Antibody Fv variants against a bacterial clan AA aspartic protease

The target is a bacterial clan AA aspartic protease: MIHGNVFGLQAQINLIICLSEPANIEIECVVDTGFEGFLTLPPVVITELGLPYIARIDANLADNSSIGVNVHLATILWQGIEREVAVLAMGSRPLIGTALLADYHLSIDFCDGGTVIVDDIL

The starting Fv, with each chain numbered sequentially and its residues prefixed H: (heavy) or L: (light): VH: QVQLVQSGAEVKKPGASVKVSCKAFGYTGDDYVYHWVRQAPGQGLEWVGWIEVDDGSTRYAQKFQGRVTMTRDTSISTAYMELSRLRSDDTAVYYCARRSLYILNYGVSWGQGTMVTVSS VL: DIQMTQSPSSVSASVGDRVTIACQASQYVGTSLNWYQQRPGKAPQLLIYAASFLQSGVPSRFSGSGSGTDFTLTINSLQPEDFATYYCQQRYNPPYTFGGGTKLEIK

In silico complex, binder last:
């Protein structure tokens, strides 16, 4: 079970990114149910963390345009389990997409300080 | 590694204002958040608020809302906290603490603290 | 506001001892819980983040555990430099409140 809060009408949860060097880090992410991937990170964050490059792809935006983005590999702690995920180098904020939320129940109270819960489907 | 240097100790009368500065030396940028935390003599830590460097957004603890103003000057890598209508129970050491905007445990540094004494 | 209660308020221990410090939140805070060490006359320093993860440079004799409302900091095999005051802080919902502190003193 993962918990977070709503601030500025954004549902936020924190992720642990598992790094051997220098150490694990905790990163604040916004839940974006319109993003079908796992995780996006601003390119400056990817560079700072030294995440390994794996590919370049075309990503489709909501207006049907596409952009070329670099894809990197990250190991995260998700629901208590280490997972390797594709990270898109894009945007100005870390985003969690529906690929991470798959098979979980997402509950959001959209008020200032409202709860965000990612839990098992019952 | 960054070093945060705060302005010197202040003695104020009740009803006055104080403005504490926190200047960053070393690696700097606008992807940081400054938290302000105070500690009354012999007491624990109390969160006052934060300011995001990139857009100047602030959040204050309710007990300080209306009396505290946090600002920053990115050109000199300095954050400020101003507390108005001072009372004797505002006597404390005021700390600034900086962290990365998104990486919550990265770049965490504390200033040396600024003693603010409010006495009549 | 979320109230953070630490116990004990002070503890006396010897070098080599194991010490456990408790922190309880008045509301659910998940794992959004930090621990800080404050040496006399110094600013606090981040020790543990996300309830159980050691900050870079923190010795492995420190460990954190818990989730929800009940949290524990454990120090195994105390060293002379560990005699300080320890604070928990919830990072779940502003204001980001601290516990009252636990002063660890040499016996």
């Amino acid at each position: 079970m993962i918990h977070g809060n709503v601030f500025g009408l954004q549902a936020q949860i924190n992720l642990i990114i598992c790094l051997s060097e220098p150490a694990n880090i905790e990163i604040e992410c916004v839940v974006d149910t319109g993003f079908e991937g796992f995780l996006t990170l601003p390119p400056v964050v990817i560079t700072e963390l030294g995440l390994p490059y794996i590919a370049r792809i075309d990503a489709n935006l909501a207006d049907n345009s596409s952009i070329g983005v670099n894809v990197h590999l990250a190991t995260i702690l998700w629901q208590g389990i280490e997972r390797e995920v594709a990270v898109l180098a894009m945007g100005s904020r870390p985003l969690i997409g529906t690929a991470l939320l798959a098979d979980y129940h997402l509950s959001i109270d959209f008020c200032d300080g409202g709860t965000v819960i990612v839990d098992d489907i019952l | 590694q960054v070093q945060l240097v705060q302005s010197g100790a202040e003695v104020k009368k009740p009803g006055a204002s104080v403005k504490v500065s926190c200047k960053a030396f070393g690696y700097t940028g606008d992807d940081y958040v400054y938290h302000w935390v105070r500690q009354a003599p012999g007491q624990g830590l109390e969160w006052v608020g934060w300011i995001e460097v990139d857009d100047g957004s602030t959040r204050y603890a309710q007990k300080f809302q209306g009396r505290v103003t946090m600002t920053r000057d990115t050109s000199i890598s300095t954050a400020y906290m101003e507390l108005s209508r001072l009372r004797s129970d505002d006597t404390a050491v005021y700390y600034c603490a900086r962290r990365s905007l998104y990486i919550l445990n990265y770049g965490v540094s504390w200033g040396q603290g600024t003693m603010v004494t409010v006495s009549s | 506001d979320i109230q953070m209660t630490q116990s004990p308020s002070s503890v006396s221990a010897s070098v080599g001892d194991r010490v456990t410090i408790a922190c309880q939140a008045s509301q659910y805070v998940g794992t959004s819980l930090n621990w800080y060490q404050q040496r006399p006359g110094k600013a606090p320093q981040l020790l543990i983040y996300a309830a159980s993860f050691l900050q870079s440079g923190v010795p492995s004799r420190f460990s954190g555990s818990g989730s929800g409302t009940d949290f524990t900091l454990t120090i195994n095999s105390l060293q002379p430099e560990d005699f300080a005051t320890y604070y928990c802080q919830q990072r779940y919902n502003p204001p980001y409140t601290f516990g009252g502190g636990t002063k660890l003193e040499i016996k």

All structures here are computer models, and every effect on binding is predicted by scoring them rather than measured.

1. L:P94Y, in CDR-L3, scores far below the starting design, which remains the parent. The proline rests against target F7. With tyrosine in its place, the Fv cannot be placed reliably on the target, so there are no new contacts to compare and the cause of the drop stays open.

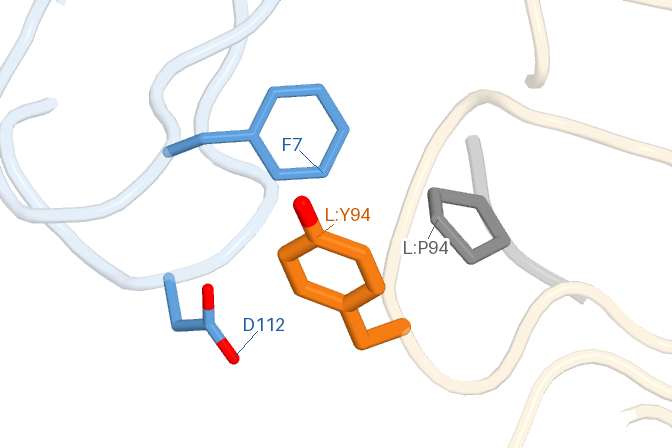
L:P94Y beside target F7 and D112, with the old side chain in gray, the new one in orange and the target residues in blue. Each close-up shows one of several predicted models, with close polar atoms joined by dashes; some don't hold up in repeat predictions, and the text doesn't count them.

2. L:F53V, in CDR-L2, is expected to be a much weaker binder than the parent and is dropped. The phenylalanine lies across target I16, N24 and L77, a largely nonpolar patch. A short, branched valine probably cannot cover that surface as a ring does, although the variant's placement is too uncertain to show what it would touch.

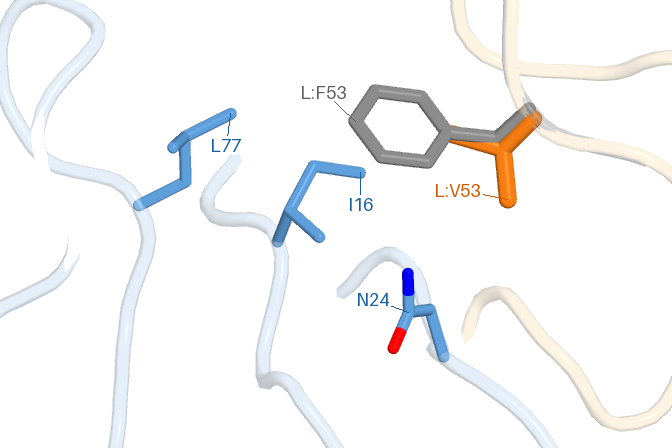
L:F53V, with the variant superimposed on the parent's pose, beside target I16, N24 and L77.

3. H:S100R, in CDR-H3, is computed to be strongly favorable, and the variant becomes the parent. The serine has no consistent partner, whereas the arginine forms a salt bridge with E48 on a target helix. Some packing is given up: H:I103 leaves target L49, H:L104 leaves target E28, and H:Y106 leaves E48. The likely reading is that a long, positive side chain paired with this acid is worth more than those contacts.

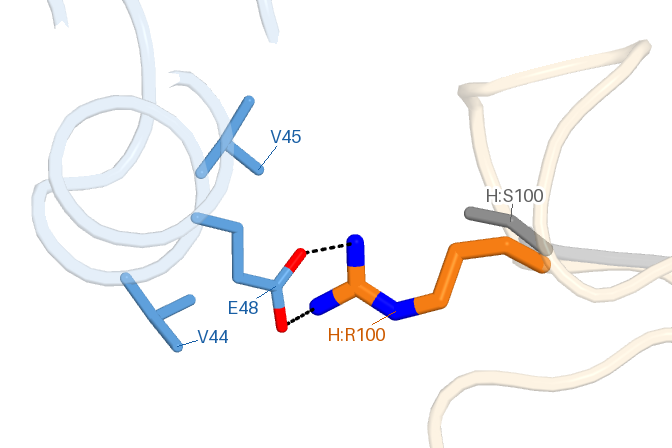
H:S100R with target V44, V45 and E48.

4. H:R59S+L:F53L is inferior by the score, so the parent stands. In CDR-H2, H:R59 lies against target F7 and forms a salt bridge with target D112, and serine does neither. In CDR-L2, leucine keeps target I16 but no longer reaches N24 or L77. Elsewhere, L:Y28 gains a hydrogen bond to the target histidine H3, L:Y92 loses its hold on that residue, and H:I103 comes away from target I27. Both edits shorten a side chain and shed contacts, so either could be responsible.

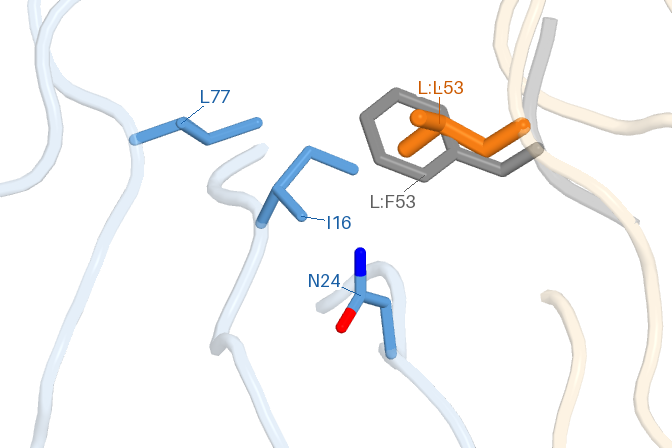
L:F53L with target I16, N24 and L77.

5. L:R91K, in CDR-L3, scores level with the parent and is not carried forward. Neither side chain engages the target consistently, and the only gain is that neighboring L:Y92 now touches target N5. Exchanging one positive residue for another appears to matter little here.

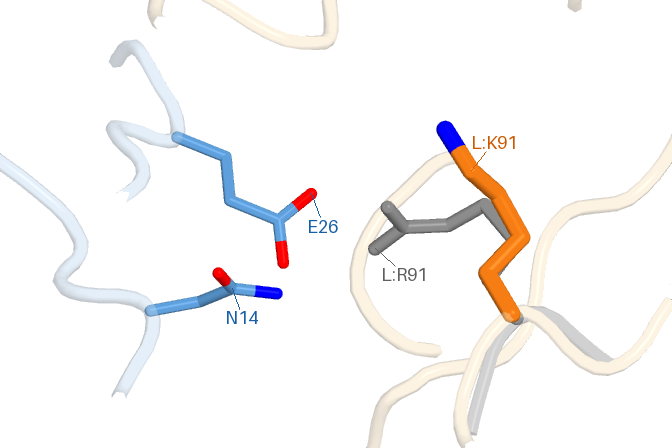
L:R91K with target N14 and E26.

6. For H:R59K+H:R100A the predicted effect is negative, and both arginines stay. Lysine preserves the charge at H:59 but holds neither the salt bridge to target D112 nor the contact with F7, which suggests that arginine's reach and flat guanidinium group matter. Alanine at H:100 removes the salt bridge to target E48. The loss fits the value of H:R100 in variant 3, but the cost cannot be divided between the two edits.

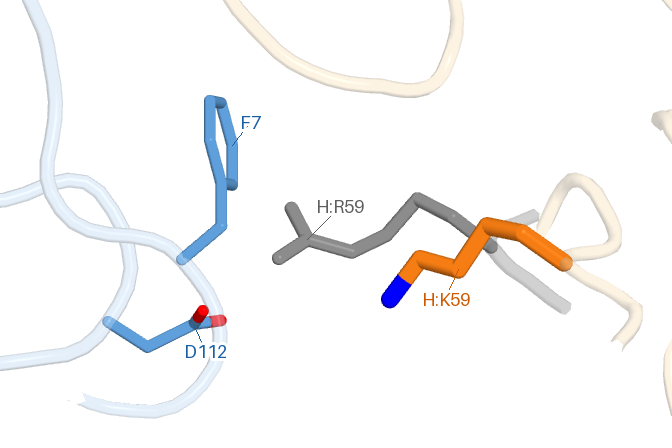
H:R59K with target F7 and D112.

7. H:N105W+L:N93Y is computed to be about neutral, leaving the parent in place. In CDR-H3, H:N105 hydrogen-bonds to the backbone of target N24 and E26 and leans on I25, while tryptophan touches and hydrogen-bonds to E26 alone. In CDR-L3, L:N93 only grazes target N5 and G113. Tyrosine spreads over N5, F7, D112 and G113, with hydrogen bonds to D112 and the G113 backbone. H:L104 also picks up target E28, and L:Y92 picks up N5. A gain in one loop may offset a loss in the other, or both edits may be nearly silent.

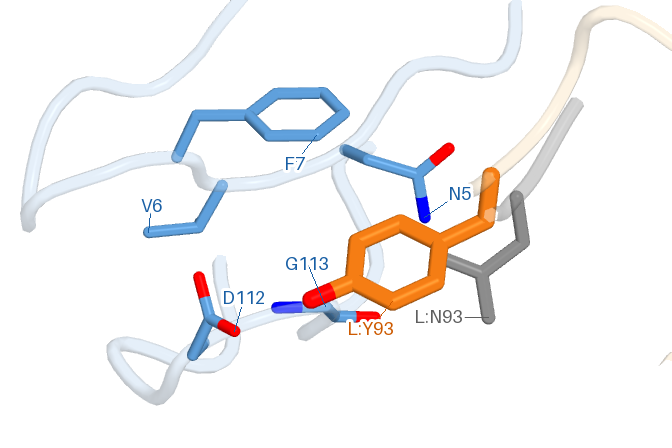
L:N93Y with target N5, V6, F7, D112 and G113.

8. H:I103L+L:Y92F scores above the parent and replaces it, adding both edits to H:S100R. Leucine in CDR-H3 occupies the same hydrophobic patch as isoleucine, formed by target I25, I27 and V45. In CDR-L3, removing the hydroxyl ends the hydrogen bond to target H3, and the ring shifts from that residue to G4 and N5. L:Y28 now hydrogen-bonds to the histidine, H:L104 gains target E28, and H:Y106 takes over from H:N105 against I25. The loops may simply settle better, but neither edit can be credited alone.

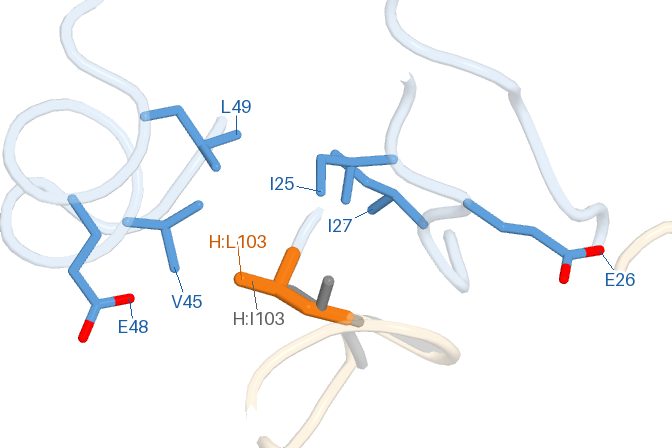
H:I103L with target I25, E26, I27, V45, E48 and L49.

9. L:P94Y, made on this newer parent, is expected to be a stronger binder and is kept. Tyrosine sits against target F7 as proline does. In addition, L:N93 comes onto F7, and H:Y102 gains a hydrogen bond to the backbone of target S92. The same edit is strongly unfavorable in variant 1, so its effect depends on the background. Nearby L:Y92F may help the loop accommodate the ring, but the two heavy-chain edits also separate these parents.

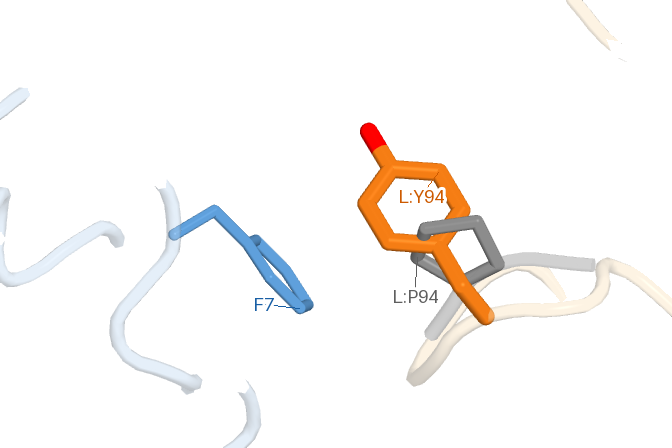
L:P94Y with target F7.

10. L:A50L, in CDR-L2, is computed to be unfavorable and is set aside. Alanine just brushes target I16 and E26, while leucine presses on both, and L:N93 loses target F7. A close approach between the negative charges of H:D31 and target E48 also disappears, which ought to help. The contacts give no clear explanation, though a larger nonpolar group might crowd the E26 carboxylate or shield it from water.

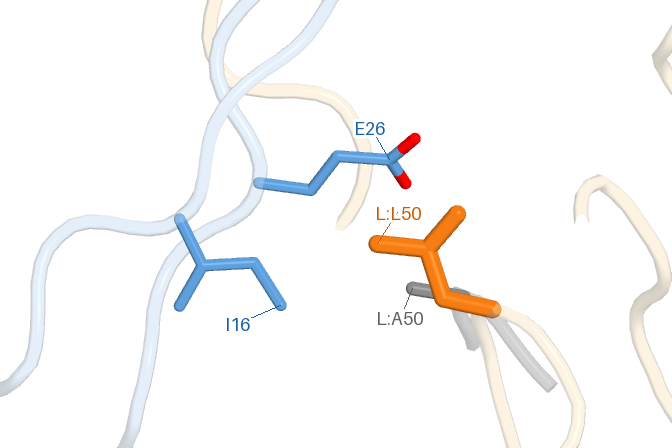
L:A50L with target I16 and E26.

11. H:L104K, in CDR-H3, scores below the parent, so leucine stays. Both residues make a main-chain hydrogen bond with the backbone of target E26 and lie against E26 and E28. Lysine looks attractive between two glutamates, yet no salt bridge appears. The unchanged contacts do not account for the loss; perhaps the charge pays for partial burial without finding a partner.

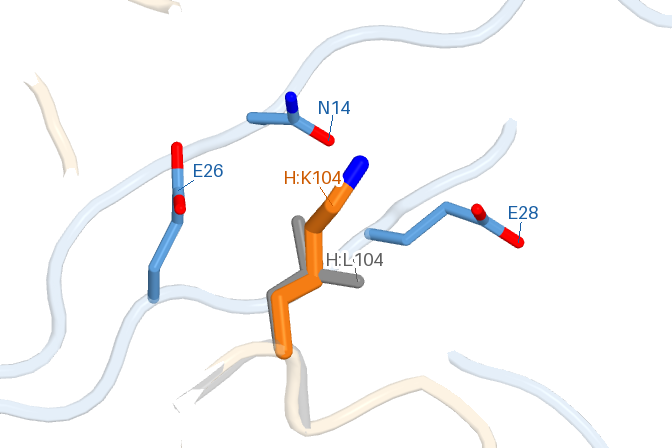
H:L104K with target N14, E26 and E28.

12. The predicted effect of H:L104P+L:G30Y is negative, and neither edit is retained. Proline still touches target E26 and E28, but the backbone hydrogen bond to E26 is gone, consistent with its lack of an amide hydrogen. In CDR-L1, tyrosine reaches target M1, H3 and I117, where glycine has no stable contact. New polar links join H:R99 to target E28, L:S32 to target H3, and L:N93 to the G113 backbone. Meanwhile H:L103 loses its packing on target I25, L:Y28 on H3, and L:N93 on F7. Broken backbone pairing is a plausible cause, though the tyrosine's effect is not isolated.

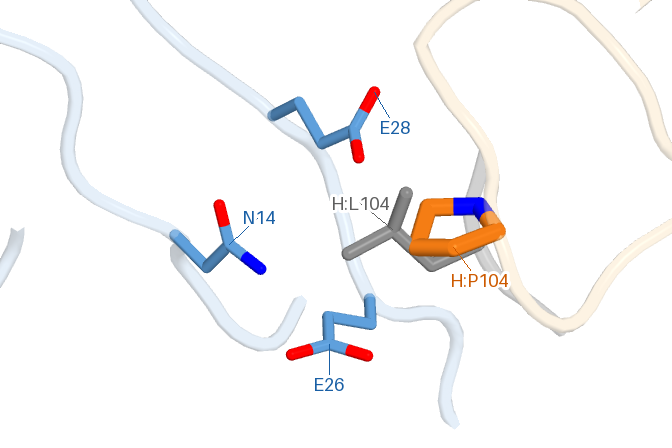
H:L104P with target N14, E26 and E28.

13. H:Y102L, in CDR-H3, is far inferior by the score, and the parent is unchanged. Leucine preserves the backbone pairing with target E28 and still meets the target loop at R93 and P94, but the hydrogen bond to the S92 backbone is lost. H:L103 also slips off target V45, while H:L104 gains N14. The size of the drop suggests that the ring and its hydroxyl together seat this part of the loop.

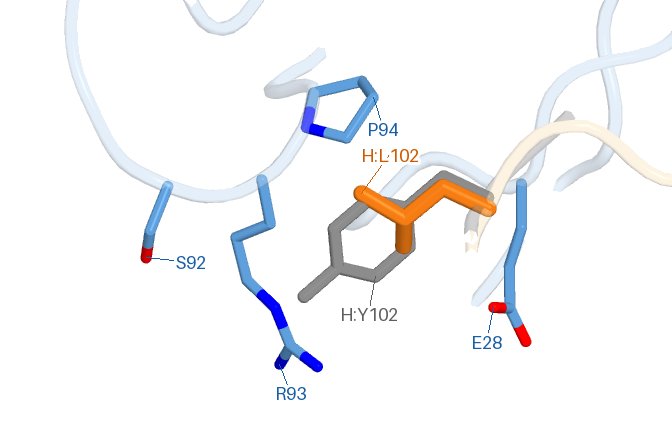
H:Y102L with target E28, S92, R93 and P94.

14. H:L104V is expected to be a weaker binder than the parent and is not adopted. Valine retains the backbone hydrogen bond with target E26 and the packing on E26 and E28. The other changes look helpful: H:R99 forms a salt bridge with E28, H:N105 touches target I25, and H:D31 is no longer close to target E48. The contacts therefore leave the result unexplained, although leucine's length and shape may fit this surface better.

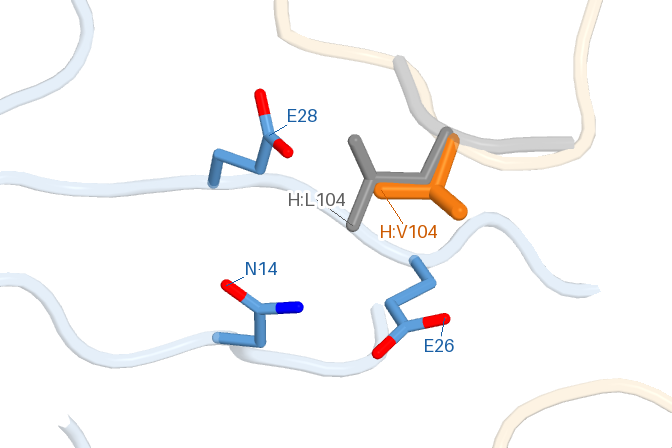
H:L104V with target N14, E26 and E28.

The best design overall is variant 9, which carries H:S100R+H:I103L+L:Y92F+L:P94Y. It scores far above the start, and its interface is modelled with confidence.

Its sequence is: VH: QVQLVQSGAEVKKPGASVKVSCKAFGYTGDDYVYHWVRQAPGQGLEWVGWIEVDDGSTRYAQKFQGRVTMTRDTSISTAYMELSRLRSDDTAVYYCARRRLYLLNYGVSWGQGTMVTVSS VL: DIQMTQSPSSVSASVGDRVTIACQASQYVGTSLNWYQQRPGKAPQLLIYAASFLQSGVPSRFSGSGSGTDFTLTINSLQPEDFATYYCQQRFNYPYTFGGGTKLEIK

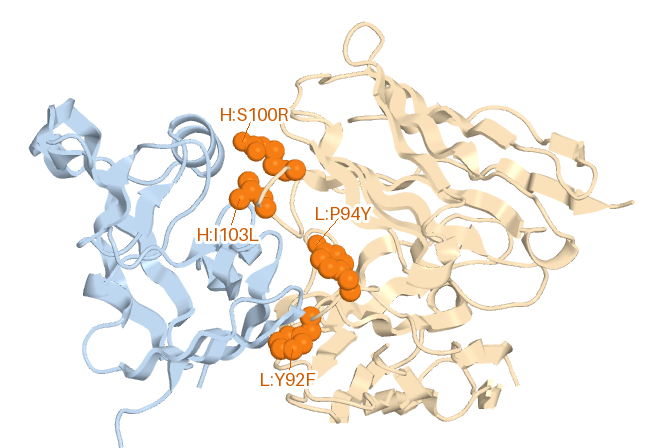
The whole final complex, with the target in pale blue, the binder in pale orange and the side chains that differ from the start as orange spheres.

The predictions favor a binder whose CDR-H3 runs along the target strand from I25 to E28, with H:102 and H:104 pairing backbone to backbone. The preferred side chains are tyrosine at H:102 to reach the target's S92–P94 loop, an aliphatic residue at H:103 for I25, I27 and V45, and leucine at H:104. Arginine at H:100, paired with target E48, gives the clearest single predicted gain. Arginine is also retained at H:59, where neither serine nor lysine holds target D112.

On the light chain, the models favor phenylalanine at L:53 over target I16, N24 and L77. Aromatic residues at L:28, L:92 and L:94 cover target H3, N5 and F7, though tyrosine at L:94 is favorable only in the background carrying the other retained edits.

The predictions argue against trading the rings at H:102 and L:53 for smaller aliphatic groups, enlarging L:A50 to leucine, or putting lysine or valine at H:104, and probably proline too. Extra contacts alone do not ensure stronger predicted binding, and a nearby target acid is not reason enough to add a positive charge.